A nanobody against dihydroneopterin aldolase

Our target is dihydroneopterin aldolase from a Spirochaetaceae bacterium: MQRDGVQLVDVGFHGLAVSCVIGVRESERLSAQDVLLDLSVRYDAARAIASDSLEDAIDYTAAARWCAACLRRSRFRLLERACAALAEGLLDEFSAATEVRVTLRKPRALQEGDYAYASLHRVR

Our starting binder is a nanobody of 115 residues: QVQLVESGGALVQPGGSLRLSCAASGFIDKDDILRWYRQAPGKEREWVAGMIESENLTSYEDSVKGRFTISRDDARNTVYLQMNSLKPEDTAVYYCNVFGEEEYWGQGTQVTVSS

A model of the two together, with the target as the first chain:
């Protein structure tokens, strides 16, 4: 990494709870359930670091609101499809982003397990 | 914003039929989940039936399968519950529910099945 040109950082969050319809079973189609979202977004933050201004940064709070709205609106059947849609949309909504990592956990998917999950890593 | 008003509740003899209507004042999307619930005296509110038009999905609580039918009329912006072969245990206040980006409830309509 060159000192003067590029400063790649990852920003994001873990464990964002979103109540949404997701799954293939009839009970899952007719009622919302909580999913947990982990998001990591990579971008060149040289300008944001220099200015200390949100206008030059990827706003992870805005990303969280966008993801929650997408999950609530879209009512995905498969976790894989949800992860892909979130990753594609984040790269479109946040043009500075060069890479995203999306993990969705479904805590009520297994009777005897903690959660089922899907994770997707997408590079521009 | 959606407002829901149920109607059609009545006193009926066992074996009888009723059709409940739920008139909506706002747009109901084909992706919205349309549901009926009921609450008998002293009991918790329970799910009765649901549908999603865009998924061609209808589903019913076991005790009403084959007797009740949920449907919608887009032209009238109305959700229906056709109830046939009514039994005393169907006595309850019936509530219409629309779940989309927001959740809306009606005020309920009383159904009483008694001789």
């Amino acid at each position: 990494m060159q000192r003067d040109g590029v400063q790649l950082v990852d920003v994001g969050f873990h464990g964002l709870a979103v109540s949404c319809v997701i799954g293939v079973r009839e009970s899952e189609r007719l009622s919302a359930q909580d999913v947990l979202l982990d998001l990591s977004v990579r971008y060149d933050a040289a300008r944001a670091i220099a200015s200390d201004s949100l206008e030059d940064a990827i706003d992870y709070t805005a990303a969280a609101r966008w993801c929650a709205a997408c999950l609530r609106r879209s009512r995905f059947r498969l976790l894989e499809r949800a992860c892909a849609a979130l990753a594609e949309g984040l790269l479109d909504e946040f043009s500075a982003a060069t890479e995203v990592r999306v993990t969705l956990r479904k805590p009520r998917a297994l009777q005897e397990g903690d959660y089922a999950y899907a994770s997707l890593h997408r590079v521009r | 914003q959606v407002q829901l008003v149920e109607s059609g509740g009545a006193l009926v003899q066992p074996g009888g039929s009723l059709r409940l209507s739920c008139a909506a004042s706002g747009f109901i999307d084909k992706d919205d989940i349309l549901r009926w619930y009921r609450q008998a005296p002293g009991k918790e509110r329970e799910w009765v039936a649901g549908m999603i038009e865009s998924e061609n999905l209808t589903s019913y609580e076991d005790s009403v399968k084959g007797r009740f039918t949920i449907s919608r009329d887009d032209a009238r912006n109305t959700v229906y519950l056709q109830m046939n072969s009514l039994k005393p245990e169907d006595t309850a206040v019936y509530y219409c529910n629309v779940f989309g980006e927001e959740e809306y409830w009606g005020q309920g309509t009383q159904v009483t099945v008694s001789s």

The site takes in a target helix bearing E26, R29 and L30, the loop residues A32 and R75, and nearby R77. From the binder's CDR1, I33 rests on target L30 and R75, while D31 and R35 supply hydrogen bonds. CDR2 lies along the helix, and CDR3 reaches target A32 and R75 through F99. Numbering runs sequentially along each chain and follows no antibody scheme.

Every structure and binding effect here is computed, and none is measured. We compare each variant with the baseline, meaning the best design so far.

We begin with I52Q in CDR2 and G100I in CDR3. Once these replacements are made, the binder is predicted to grip the target far more loosely. I52 lies against target R29 and L30, and G100 only grazes target R75. The variant cannot be placed reliably, and this pair alone cannot tell us which replacement is responsible.

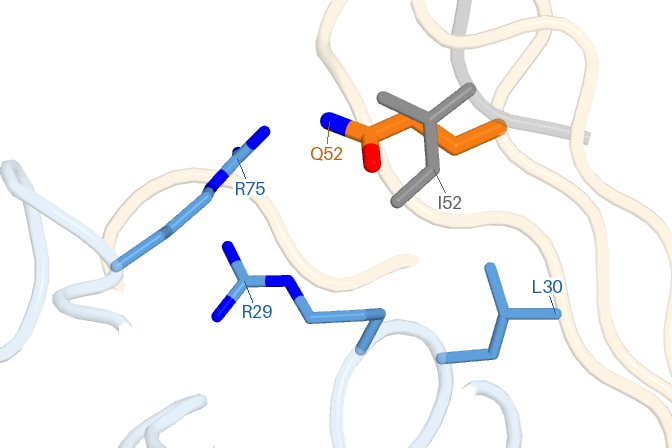
I52Q beside target R29, L30 and R75, with the old side chain gray, the new one orange and target residues blue. In every panel, a dashed line is a polar contact in that particular model; the discussion ignores those that don't recur across predictions.

Following I33L in CDR1 and S59A in CDR2, predicted binding is much weaker. Leucine moves the branch point of a side chain that sits on target L30 and R75, and alanine removes the hydroxyl that bonds to target E26. Either could matter, but there is no dependable structure to consult.

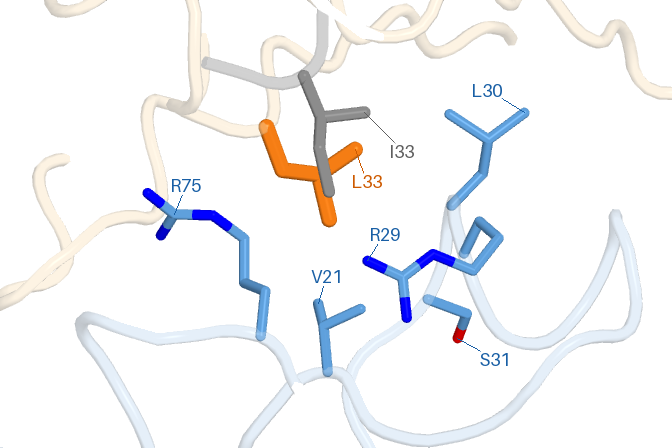
I33L among target V21, R29, L30, S31 and R75.

Next come L57D in CDR2 and F99I in CDR3. The computed verdict is a large loss. Binder L57 covers target E26, R29 and L30, and F99 touches target A32. No clear binding arrangement emerges. A carboxylate near target E26 could be repelled, though we cannot separate that from losing the ring.

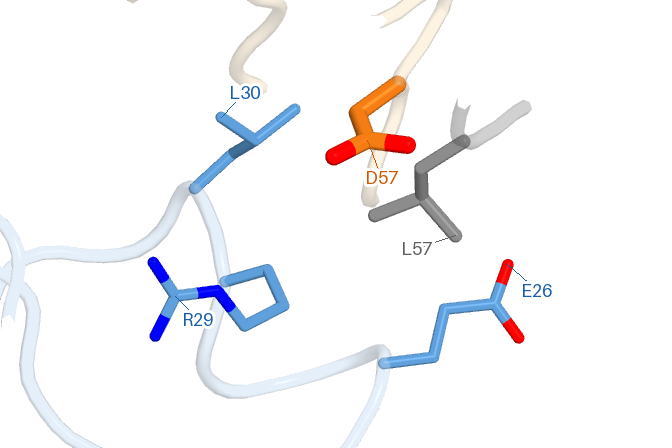
L57D with target E26, R29 and L30.

Taken on its own, I52Q appears to strongly disfavor binding in the prediction. The variant has no trustworthy position on the target. Glutamine puts a polar amide where isoleucine meets target R29 and L30, so we might infer that the interface, as it stands, depends on that nonpolar contact.

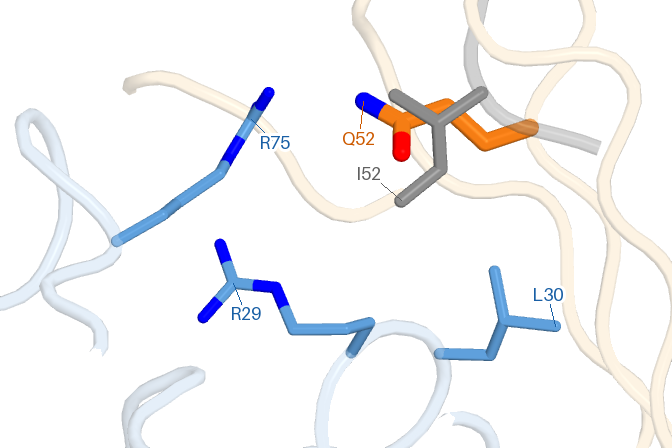
I52Q with target R29, L30 and R75.

Once D32S in CDR1 and E55D in CDR2 are made, the expected grip is far looser. D32 only brushes target R75, whereas E55 forms salt bridges with target R29 and R77. The shorter aspartate may struggle to reach them, but the variant's placement is uncertain, and serine also removes a charge.

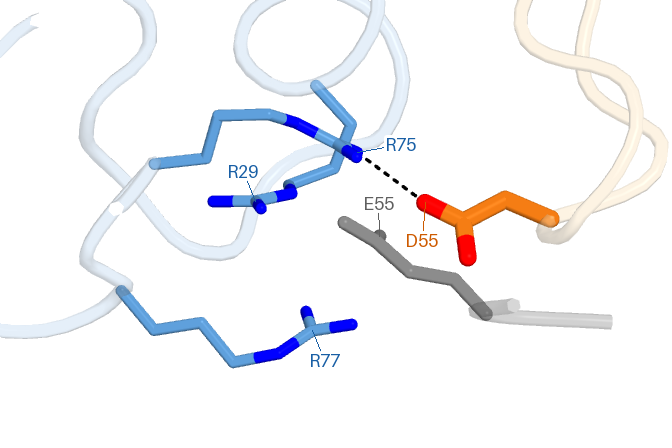
E55D with target R29, R75 and R77.

Following L57P and F99S, the binder is predicted to bind much more weakly. Leucine's contact with the target helix and phenylalanine's with target A32 have no reliable counterparts in the variant. Proline constrains the backbone and serine offers little nonpolar surface, so both are plausible causes.

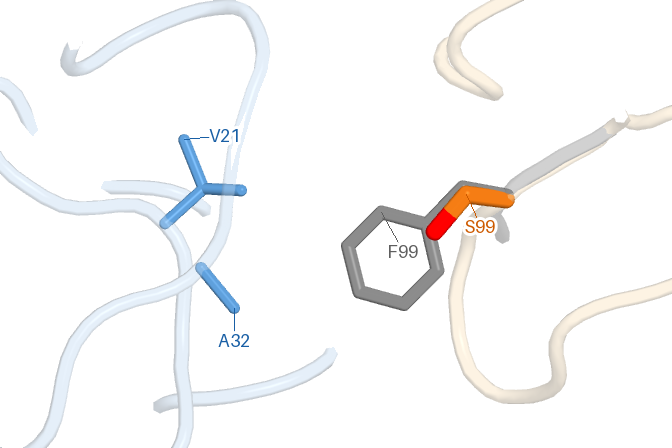
F99S near target V21 and A32, with the variant laid onto the earlier design's pose.

Now take E55Y and L57G, both in CDR2. The verdict is a large predicted loss. Tyrosine lacks the charge that pairs with target R29 and R77, and glycine has no side chain to lay on the helix. Without a credible complex, we cannot divide the blame.

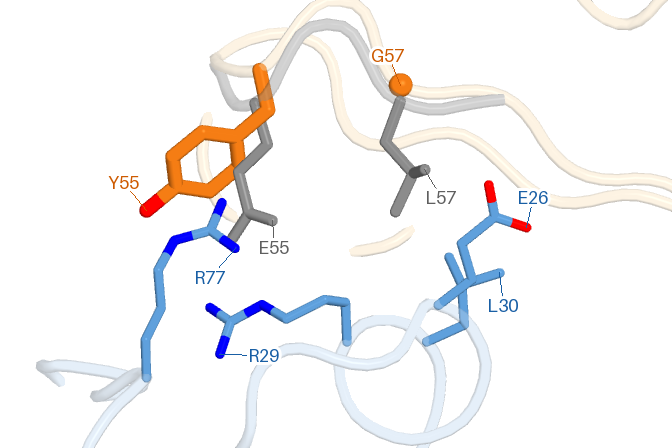
E55Y and L57G near target E26, R29, L30 and R77, with the variant laid onto the earlier design's pose.

By itself, F99E appears to weigh heavily against modelled binding. A charged side chain replaces the ring resting on target A32, and the new contacts cannot be assigned. This spot probably prefers a largely nonpolar group, despite the target arginines nearby. Our baseline is still the starting design.

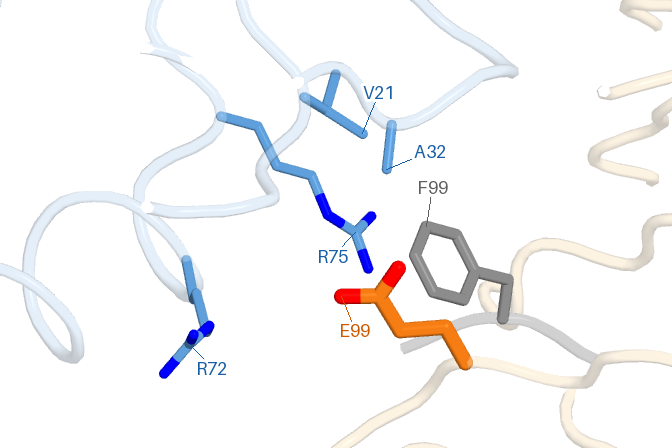
F99E with target V21, A32, R72 and R75.

Once R35S in CDR1 and F99Y in CDR3 are made, the binder is expected to grip more tightly. S35 keeps arginine's hydrogen bond to the backbone of target L30. Y99 retains the contact with target A32 and also lies against C20, V21, R72 and R75, exchanging the bond to R75 for bonds to the backbones of V21 and R72. Tyrosine may suit this spot because it combines a broad ring with a hydroxyl.

Elsewhere, binder framework residue W47 settles against target S27 and L30 and bonds to the L30 backbone. Binder I52 leaves target R29, and E55 loses its salt bridges. Neither replacement can take sole credit for this rearrangement, and both enter the baseline.

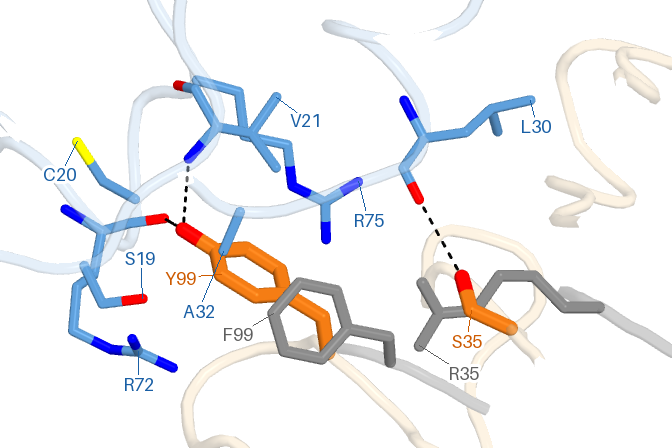
F99Y and R35S with target S19, C20, V21, L30, A32, R72 and R75.

Following Y99L, predicted binding is weaker. Of tyrosine's contacts, leucine keeps the packing on target A32, and its backbone bonds to target R75. Binder L57 gains target R29, but W47 loses its bond to the backbone of target L30. That indirect loss may matter more than the smaller footprint, and we keep tyrosine.

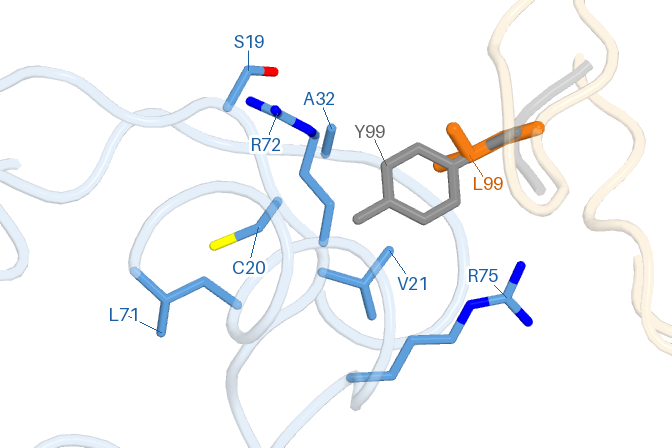
Y99L with target S19, C20, V21, A32, L71, R72 and R75.

For I33V in CDR1 with L57I in CDR2, the computed verdict is a large loss. Valine still touches target L30 but no longer reaches V21 or R75, while I57 keeps leucine's partners. Binder W47 loses target S27, and renewed contacts from I52 to target R29 and from E55 to target R77 do not compensate. The shortening at position 33 is the likelier cause, though it is not isolated.

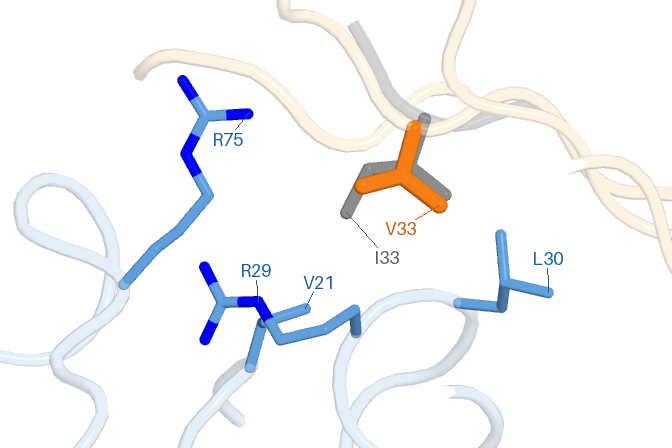
I33V with target V21, R29, L30 and R75.

Taken alone, Y99I appears about neutral for predicted binding. Like leucine, isoleucine gives up tyrosine's wider reach, touching target A32 and bonding through its backbone to target R75. Here, however, binder W47 keeps its hydrogen bond, which may explain the difference. Tyrosine stays, although its extra contacts seem dispensable.

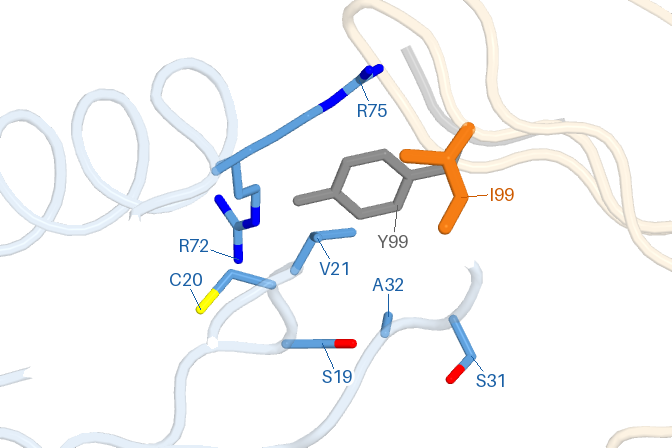
Y99I with target S19, C20, V21, S31, A32, R72 and R75.

Once L57I and Y99E are made, the modelled grip is far looser. In the baseline, L57 rests on target E26 and L30, and Y99 occupies the patch around target V21 and A32. The variant finds no convincing fit. That echoes F99E and casts suspicion on the charge, though L57I may contribute.

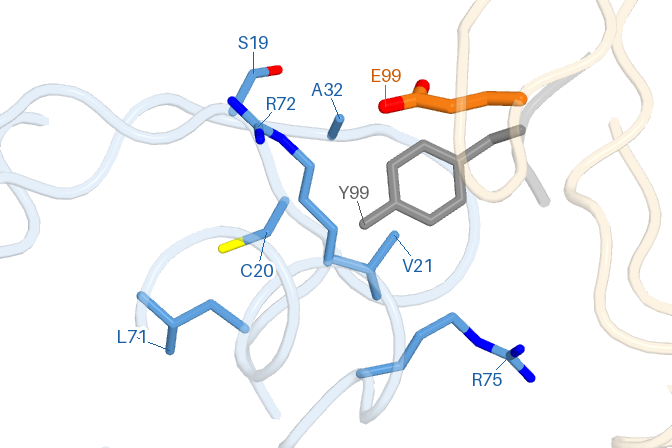
Y99E with target S19, C20, V21, A32, L71, R72 and R75.

Following E102D in CDR3, the binder is predicted to bind about as strongly as before. Glutamate only skims target R72, and the shorter aspartate makes no lasting contact. There seems to be little to lose here, and the baseline stands.

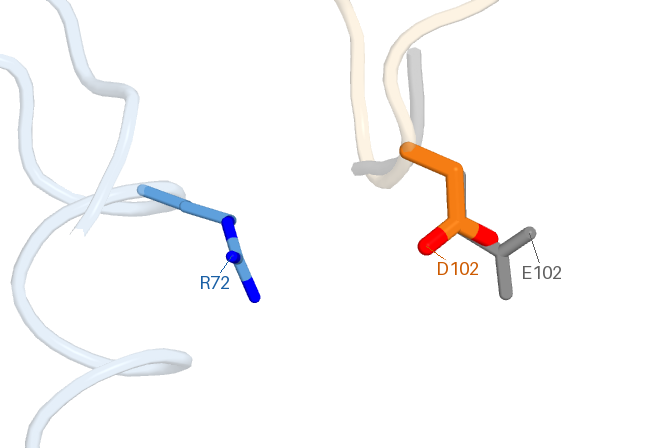
E102D beside target R72.

Now I52Q is made on the baseline carrying S35 and Y99. The verdict is a predicted gain, and we carry it forward. Isoleucine here rests only on target L30, and glutamine makes just glancing contact with target L30 and R75, so the contacts do not explain the improvement. The same replacement is very costly in the starting design. Perhaps, with binder W47 now engaging the helix, the interface no longer depends on I52.

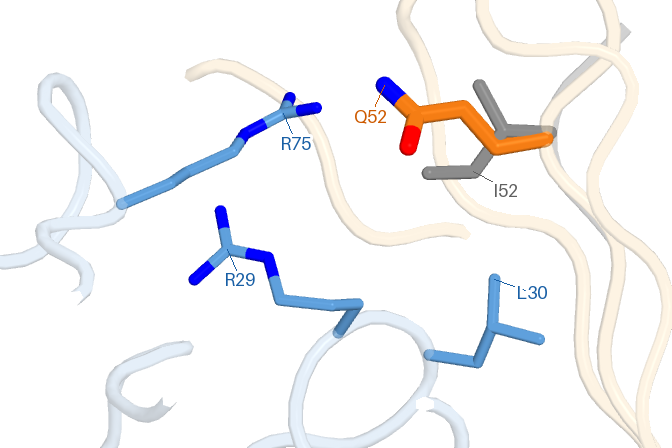
I52Q near target R29, L30 and R75.

Taken on its own, G100I in CDR3 appears to favor binding in the prediction. Where glycine hardly meets target R75, isoleucine bonds to it through the backbone. Binder E101 now leans on target R73, and E103 touches target A32 and bonds to S19 on a target strand, although S35 loses its bond to target L30. A branched residue restricts the backbone much more than glycine does, so it may hold the loop in a useful shape. I100 joins the baseline.

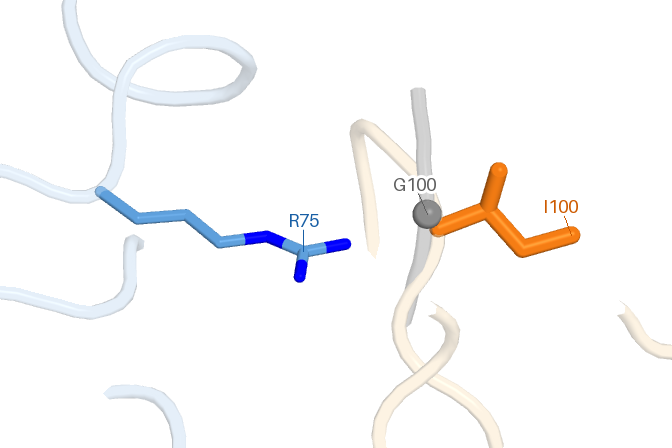
G100I beside target R75.

Once D31E is made in CDR1, the expected grip is about as tight as the baseline's. The backbone hydrogen bond to target R75 survives, while the salt bridge that aspartate makes to it in this baseline disappears. That bridge apparently adds little, and we keep D31.

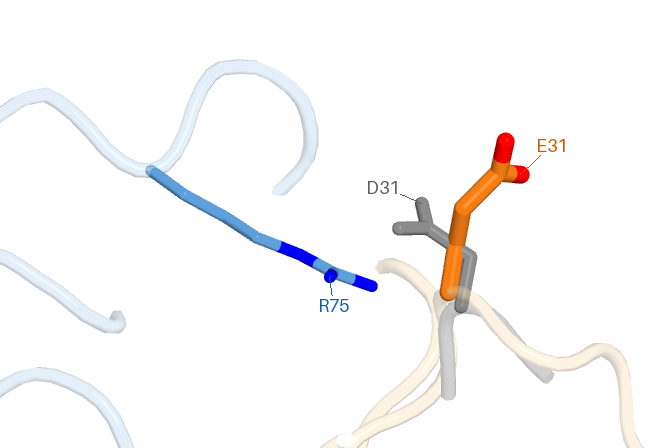
D31E beside target R75.

Following S35T in CDR1 and L57I in CDR2, computed binding is weaker. Threonine, like serine, only brushes target L30, and isoleucine keeps leucine's contacts with target E26, R29 and L30. Binder E55 regains a salt bridge to target R77, but W47 loses target S27. Both new side chains branch close to the backbone, and either might disturb the fit. Neither is kept.

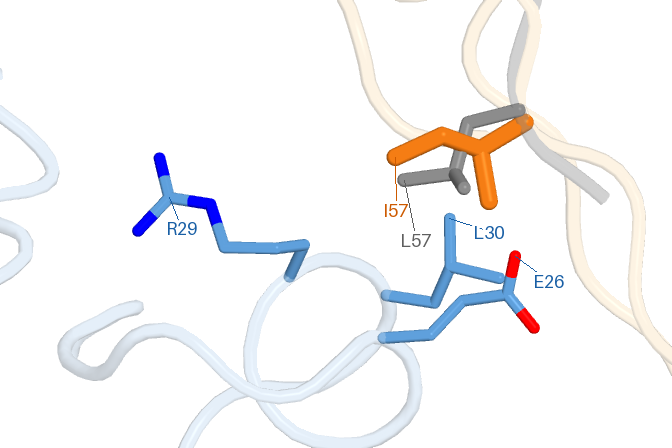
L57I with target E26, R29 and L30.

For E101V in CDR3, the predicted verdict is neutral. Valine lies against target R73 as glutamate does, which suggests that this contact needs no negative charge. The baseline keeps E101.

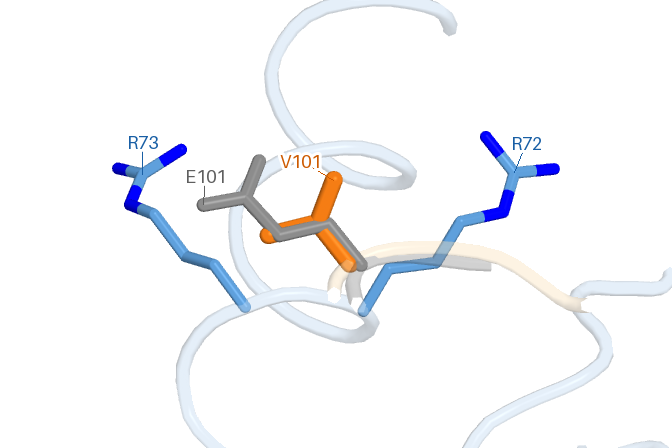
E101V with target R72 and R73.

The best design overall carries R35S, I52Q, F99Y and G100I. It is predicted to bind far better than the start, and its interface is modelled with confidence.

Here is its sequence: QVQLVESGGALVQPGGSLRLSCAASGFIDKDDILSWYRQAPGKEREWVAGMQESENLTSYEDSVKGRFTISRDDARNTVYLQMNSLKPEDTAVYYCNVYIEEEYWGQGTQVTVSS

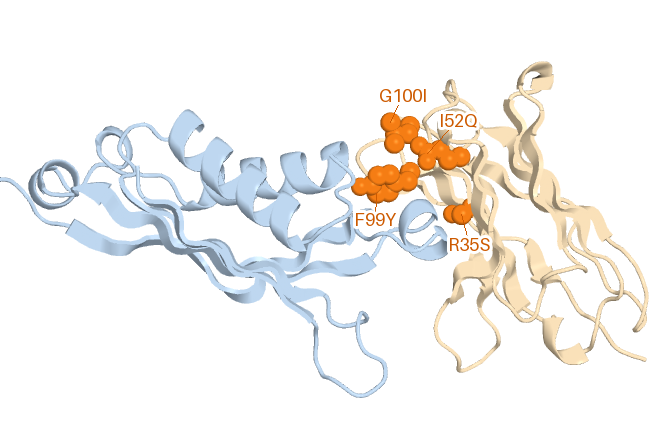
The whole final complex, with the target pale blue, the binder pale orange and the side chains that differ from the start as orange spheres.

So what does this target want? The predictions favor nonpolar side chains gathered around its L30. Binder I33 reaches from there to target V21 and R75, L57 lies along the helix, and framework W47 adds both packing and a hydrogen bond to the target backbone. At binder position 99 they favor tyrosine, introduced together with serine at 35, although isoleucine does about as well in the setting where it is tried alone.

They also favor backbone hydrogen bonds to target R75 from binder positions 31 and 100, with isoleucine at 100 accompanying a CDR3 that reaches target R73, S19 and A32. Glutamine at 52 helps once S35 and Y99 are present, so a replacement that fails in one setting can deserve another try. Salt bridges seem less important in the later designs than the target's many arginines would suggest, and binder positions 31, 101 and 102 tolerate the replacements tried.

The predictions argue against glutamate or leucine at binder position 99. More tentatively, because those replacements always come in pairs, they also discourage shortening or reshaping I33 and replacing L57.